Side-chain changes in a minibinder against malonyl CoA-acyl carrier protein transacylase

The binder covers a surface where strands, loops and short stretches of helix meet, with small and aliphatic side chains flanked by arginines and lysines. This surface belongs to malonyl CoA-acyl carrier protein transacylase from an unclassified Streptomyces, and the sequence used may be one domain of the protein. The binder has 66 residues and three helices. All structures and outcomes here come from computation, not from an assay.

Target sequence: MTSTRLALTFPGQGAQRPGMGLPWTHTPGWSVVAEVSEAAGRDIETLLLDADTATLRRTDNAQLTTFTLALVAMTELRRQHPLATFPGACAGHSLGEYSALVAAGILDPQDAVRLIMARGDAMRAACERTEGTMAAVLGLDTDRVQQVVDEIHATGGQVWLANLNSPQQTVIAGRTADVERCSQAAQRAGAVKVVALTVDGAFHTPLMAGAVEPFTAALATARFMPGHSAVVANVDARAHRGGPHWAELLRRQLTAPVRWSDTLHTLTAELACDRLMEIGPGRTLTGLAKATVPRVPRDTFSDPRTSLVPTPAV

Starting binder sequence: DDIDDIFESALSMIAGGNYDEAEAQIEFYRMIYLDDDDDDDDDSEKKAELAAFLDRLEKLVDELRR

Backbone model:
Amino acid sequence: MTSTRLALTFPGQGAQRPGMGLPWTHTPGWSVVAEVSEAAGRDIETLLLDADTATLRRTDNAQLTTFTLALVAMTELRRQHPLATFPGACAGHSLGEYSALVAAGILDPQDAVRLIMARGDAMRAACERTEGTMAAVLGLDTDRVQQVVDEIHATGGQVWLANLNSPQQTVIAGRTADVERCSQAAQRAGAVKVVALTVDGAFHTPLMAGAVEPFTAALATARFMPGHSAVVANVDARAHRGGPHWAELLRRQLTAPVRWSDTLHTLTAELACDRLMEIGPGRTLTGLAKATVPRVPRDTFSDPRTSLVPTPAV
Amino acid sequence: DDIDDIFESALSMIAGGNYDEAEAQIEFYRMIYLDDDDDDDDDSEKKAELAAFLDRLEKLVDELRR
Repeated sequence: MTSTRLALTFPGQGAQRPGMGLPWTHTPGWSVVAEVSEAAGRDIETLLLDADTATLRRTDNAQLTTFTLALVAMTELRRQHPLATFPGACAGHSLGEYSALVAAGILDPQDAVRLIMARGDAMRAACERTEGTMAAVLGLDTDRVQQVVDEIHATGGQVWLANLNSPQQTVIAGRTADVERCSQAAQRAGAVKVVALTVDGAFHTPLMAGAVEPFTAALATARFMPGHSAVVANVDARAHRGGPHWAELLRRQLTAPVRWSDTLHTLTAELACDRLMEIGPGRTLTGLAKATVPRVPRDTFSDPRTSLVPTPAV
Repeated sequence: DDIDDIFESALSMIAGGNYDEAEAQIEFYRMIYLDDDDDDDDDSEKKAELAAFLDRLEKLVDELRR
């Protein structure tokens, strides 16, 4: 059976909300919550049903709940549309890369949960040692944002591109004062808006270097299977089959930009996927797909009641 | 349609207390749905409606953040 034209995409944190598990509680896929909770040693059901905003915004809880809900949604999607079991390719944004690896059969859910917990702990510890933040630069192209960043570097500042999300959206991250300087410079350079993000640190930058060693230890015990679908990696925007090289790709992800706009081009041009399906909470990746590959049909599966167009037709 | 998708996305972020993300998403929607030079005249009323809607969402986010 030939690989299909469907690409599955998986969001990172940022769309979690109180009660986001409620629509899913009566679906057969909800059984995934108990499996993930046991693997995590955490009560993820309570997080998905009863936790307040402050609890869910903690990075470790946001990562676990986003991952778990994506797996519930994927299980339900596959039950309803079996052709989604073997997509043409997968990709996930930051945390969502672990969801994509599970979806592709490269990483089993138990290893994914363990790695996500280790990742969250390592990132949190790195943030405690180095004060940093992030900001979304809107309406200035990525090359121009890079030029502004280079000017800040020339003065000894510490700020980098962290997410290359679309032609019109770049996230910068670094030391708080340098992000503020870069934000002001980006506005003077023509950015329509720069939005400071309320986050614990400068993710996907060299300031996360302290997270690398402890996370590498966790990666050494994970098994990366051959899988059945390619995954486009955040760090290089290239398609990868399963295998042990994923440990190195996930290690690099901690300190390198998420190359999301290029990932969408890899999915839709090089891999010839002709339809994108975002799986998990929110619609963030669907919006980025509209901006980057507007001619490719896109759907979001974030509620079990969503009526979907069958995979071979639009 | 596009307005319904935007409404659901922004409201979900606001309900989650994700005000920075909502602010960024609102501005992103302005950029990708309110492009000026490629529209036919039939869409001008829908764009005005969307712009007014996004203005109201931005005000709501600003009020809730305070």

Each round changes the binder and compares the variant with the current lead, which is at first the starting design.

Round 1. Y29->F removes the hydroxyl from a helix 2 tyrosine that has no consistent contact with the target. The change is predicted to make binding weaker, and it is dropped. The variant cannot be placed on the target with confidence. Contacts do not explain this, although the tyrosine may support the binder's own fold.

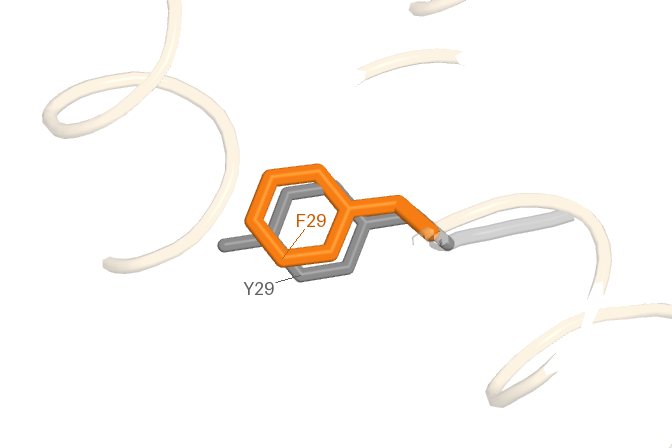
Y29->F, with the old side chain in gray and the new one in orange; target residues, blue in the close-ups, are too distant to appear here. The close-ups each come from a single predicted structure, whose polar contacts are dashed; the text goes by what most predictions agree on, which may be fewer bonds.

Round 2. Y33->L replaces a helix 2 ring that rests against target K290. The change is predicted to be about neutral for binding and is not kept. Leucine lies against the same lysine, and binder D2 gains a salt bridge to it. An aliphatic group can apparently cover the lysine's hydrocarbon stem about as well as a ring.

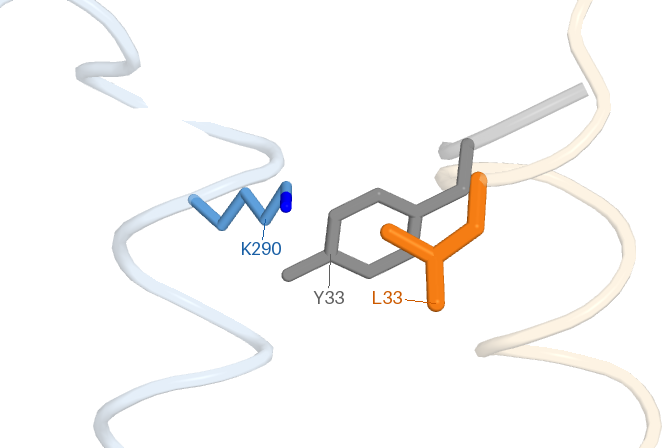
Y33->L beside target K290.

Round 3. S12->G removes a helix 1 side chain that hydrogen-bonds to target R17. With this change, the modelled complex seems more tightly bound, and the variant becomes the current lead. Glycine only grazes the arginine. A lost hydrogen bond does not account for a gain, but the smaller residue may let the helix settle more comfortably against the target.

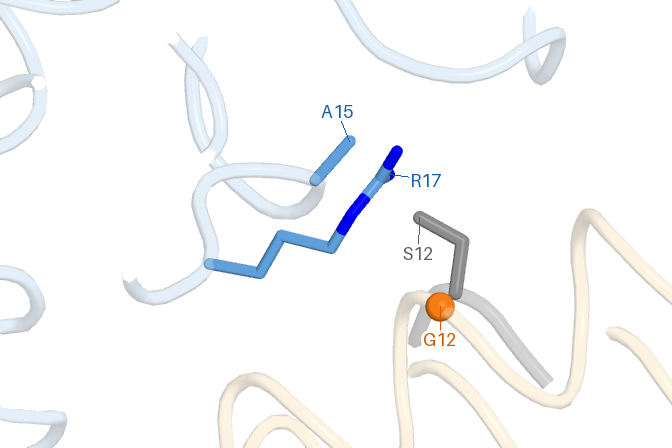
S12->G with target A15 and R17.

Round 4. A15->Y + N18->A + D20->M + I32->Y alters both polar and nonpolar contacts. Binder A15 lightly touches target R17, P18 and T53, while binder N18 hydrogen-bonds to target R57 and the backbone of G14 and Q16. Binder D20 hydrogen-bonds to target T198 and lies against A196 and L197, and binder I32 covers target G287, K290 and A291. In this variant, the binder's predicted hold on the target is much weaker, and the set is discarded. No reliable placement emerges. Loss of the asparagine's bonds or crowding by the tyrosines could be responsible, but the effects cannot be separated.

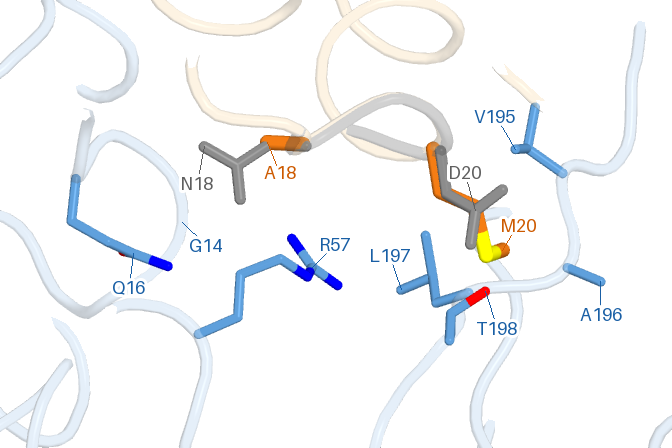
D20->M and N18->A, laid onto the earlier design's pose, near target G14, Q16, R57 and V195 to T198.

Round 5. A24->I enlarges a helix 2 residue that sits against target V195. The change is predicted to make binding much stronger and enters the current lead. Isoleucine reaches target A136 as well as V195. Nearby, the backbone of binder G17 gains a hydrogen bond to target R57, and binder N18 and D20 settle against target G14 and T198, respectively. The branched side chain probably fills a hydrophobic hollow that alanine leaves partly empty.

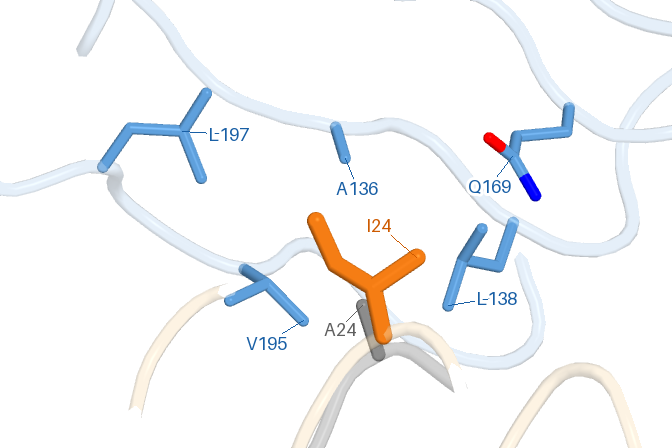
A24->I among target A136, L138, Q169, V195 and L197.

Round 6. E27->D + F28->Y + I32->F + E58->L centers on helix 2. Binder E27 lies along target L138, V192 and K193, and binder F28 nestles among target Q169, G287, L288 and A291. Binder I32 covers target G287, K290 and A291, while E58 in binder helix 3 forms a salt bridge with target K193. The combination is predicted to be strongly unfavorable for binding and is dropped. Binder D27 pairs with target K193 but no longer reaches L138 or V192, and binder L58 makes no steady contact. Binder Y28 hydrogen-bonds to target S166, binder F32 shifts toward target Q168, and binder Q25 loses a hydrogen bond to target T284. The larger rings may disturb a close fit, though no change is tested alone.

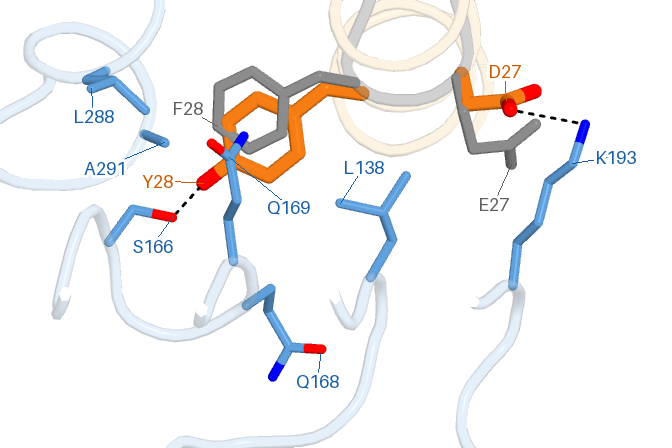
F28->Y and E27->D with target L138, S166, Q168, Q169, K193, L288 and A291.

Round 7. S9->P + I24->F + R65->H involves every helix. Binder S9 rests on target R283, binder I24 on target A136 and V195, and binder R65 brushes target A196 and T198. With these changes, the modelled complex seems far more loosely bound, so the current lead stands. Binder F24 spreads onto target V137, L138, Q169 and K193, while binder P9 only skims target R283 and binder H65 has no lasting contact. The binder shifts, gaining a salt bridge from its E8 to target R17 but losing hydrogen bonds from its loop to target G14 and R57. The ring may be too large for the hollow, or proline may distort helix 1.

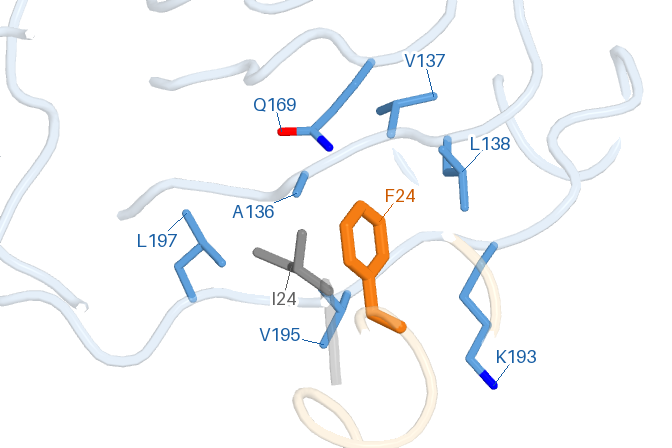
I24->F with target A136, V137, L138, Q169, K193, V195 and L197.

Round 8. D2->N + D5->R + G12->A + R65->Q mostly concerns helix 1. Binder D5 lies against target R283, which binder D2 just touches. Binder G12 grazes target R17, and binder R65 grazes target A196 and T198. In this variant, the predicted hold on the target is weaker, and none of the changes is kept. Binder R5 hydrogen-bonds to the backbone of target T300 but brings its positive charge close to target R283. Binder A12 still grazes target R17, and binder N2 and Q65 make no steady contact. Hydrogen bonds from binder D20 and Q25 to target T198 and T284 disappear. These losses may contribute, but the cause is not isolated.

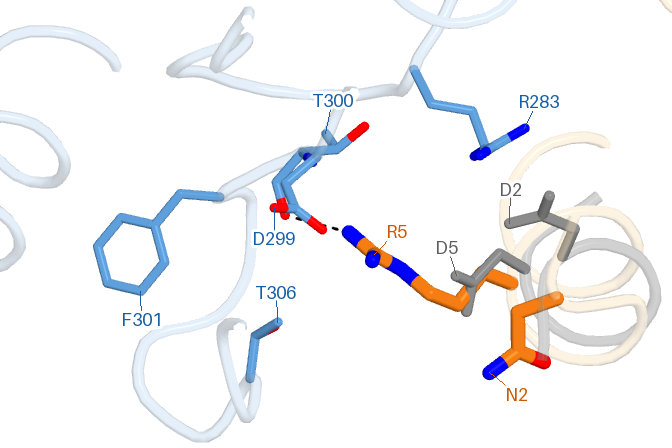
D5->R and D2->N near target R283, D299, T300, F301 and T306.

Round 9. E21->S + I24->W + F28->Y + Y33->Q runs along helix 2. The original residues contact, in order, target G14, the A136 and V195 hollow, the patch around L288, and K290. The set is predicted to make binding much weaker and is discarded. The variant has no dependable position on the target. Tryptophan may overfill the hollow, as suspected for phenylalanine in round 7, though the other changes could also matter.

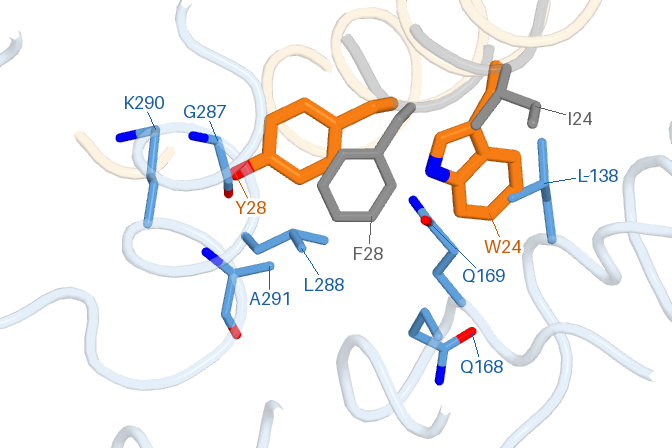
I24->W and F28->Y, laid onto the earlier design's pose, near target L138, Q168, Q169, G287, L288, K290 and A291.

Round 10. G17->E adds a side chain to a binder loop residue whose backbone hydrogen-bonds to target R57. The change is predicted to be roughly neutral for binding, and the current lead is retained. Glutamate preserves that bond and adds packing and a hydrogen bond with target T53. However, binder D20 loses its contact with the side chain of target T198, and binder F28 leaves target G287. The gains and losses may cancel.

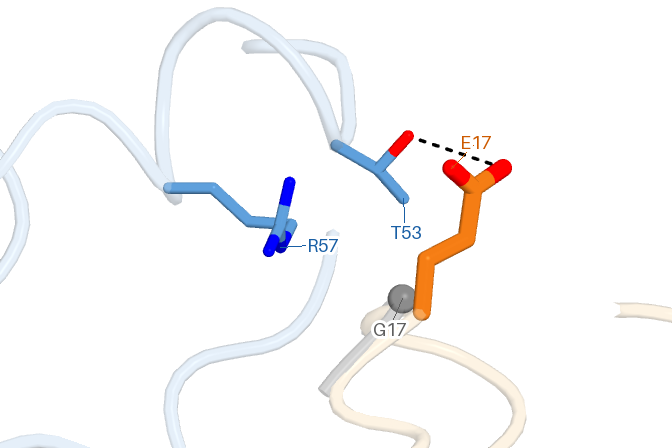
G17->E with target T53 and R57.

Round 11. E23->H replaces a helix 2 glutamate that lies against target K193 and V195 and forms a salt bridge with the lysine. With this change, the modelled complex seems more loosely bound, so glutamate stays. Histidine keeps that packing and hydrogen-bonds to target K193, while binder F28 loses touch with target G287. A largely uncharged ring is probably a poorer partner for lysine than a carboxylate is.

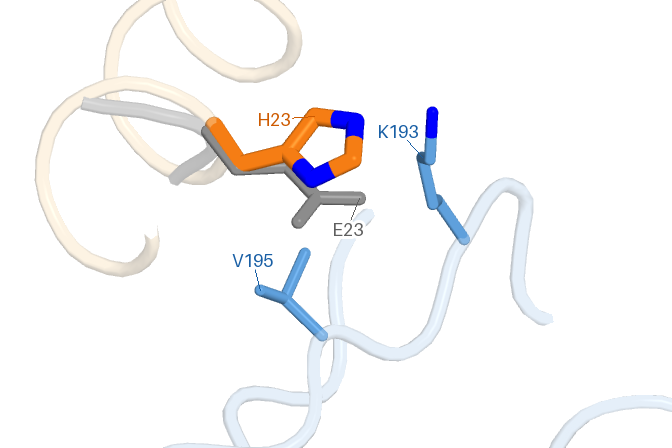
E23->H with target K193 and V195.

Round 12. I6->F + G17->E + D20->A + E27->A spans helix 1, the loop and helix 2. Binder I6 skims target R283, and the backbone of binder G17 bonds to target R57. Binder D20 rests on target L197 and hydrogen-bonds to T198, while binder E27 lies along target L138, V192 and K193. In this variant, the predicted hold on the target is stronger, and it becomes the current lead. Binder F6 remains peripheral, E17 bonds to target T53, A20 stays against target L197, and binder A27 makes only glancing contact. Binder F28 trades target G287 for Q168, and binder R65 bonds to the backbone of target A196. Since G17->E alone is about neutral, the gain likely involves the other changes. The alanines may favor the helix and avoid the cost of partly burying carboxylates.

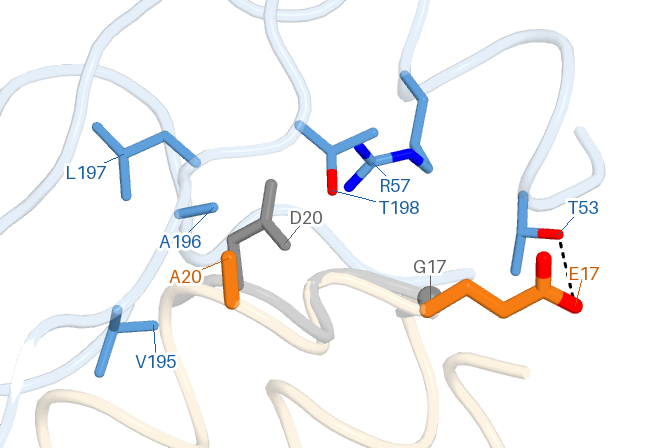
D20->A and G17->E with target T53, R57 and V195 to T198.

Round 13. D5->R + Q25->D + R65->W again involves every helix. Binder D5 rests on target R283, binder Q25 brushes target R283 and T284, and binder R65 bonds to the backbone of target A196. Together the changes are predicted to make binding stronger, and all are carried forward. Binder R5, still near target R283, bonds to the backbone of target T300 and forms a salt bridge with D299 that is absent in round 8. Binder D25 hydrogen-bonds to target T284, binder W65 covers target V195, and binder S9 bonds to the backbone of target R283. The salt bridge may offset the repulsion between arginines, but the credit belongs to the set.

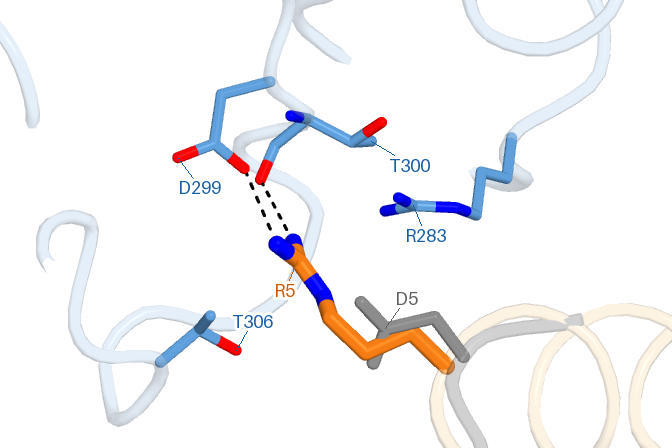
D5->R with target R283, D299, T300 and T306.

Round 14. E21->N + D40->R + K59->A alters a helix 2 residue lying against target G14, along with loop and helix 3 residues that make no steady target contact. The combination is predicted to be about neutral for binding and is not adopted. Binder N21 keeps the contact with target G14, R40 and A59 remain unengaged, and binder R5 gains packing on target T300. The largely unaltered interface probably explains the result.

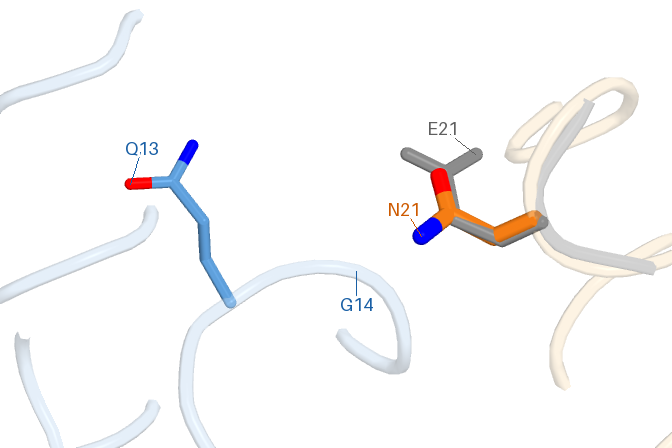
E21->N with target Q13 and G14.

The best design is the round 13 variant, which carries D5->R + I6->F + S12->G + G17->E + D20->A + A24->I + Q25->D + E27->A + R65->W. Its interface is modelled with confidence, and it is predicted to bind far more strongly than the starting design.

Final binder sequence: DDIDRFFESALGMIAGENYAEAEIDIAFYRMIYLDDDDDDDDDSEKKAELAAFLDRLEKLVDELWR

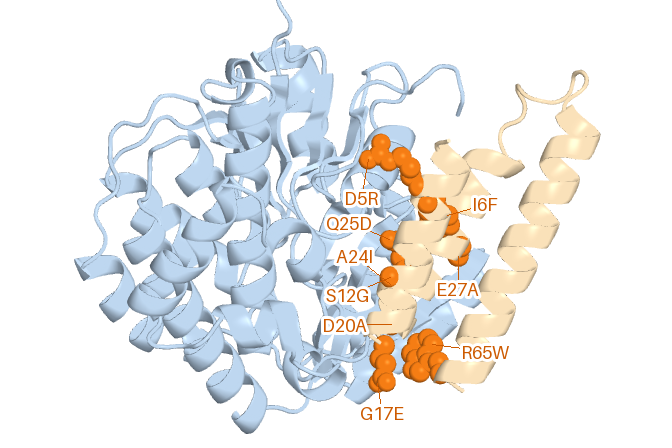
The final complex, with the target in pale blue, the binder in pale orange and side chains that differ from the start as orange spheres.

Against this target, the predictions favor a hydrophobic face on binder helix 2. The clearest preference is for isoleucine over alanine at binder position 24, against target A136 and V195. Binder F28, M31 and I32 extend this face across target L138, Q168, L288 and A291, and either tyrosine or leucine serves at binder position 33 beside target K290. Around it, the predictions favor glutamate at binder position 23 for target K193, glycine over serine at binder position 12, and retention of binder Y29. Binder N18 ties the loop to the backbone of target G14 and Q16.

Other features are supported only in combination: alanines at binder positions 20 and 27, binder R5 facing target D299, binder D25 facing target T284, and binder W65 over target V195. The predictions argue against histidine at binder position 23. More tentatively, since these appear only alongside other changes, they disfavor aromatic rings at binder positions 24 and 32, tyrosine at 28, and proline within helix 1.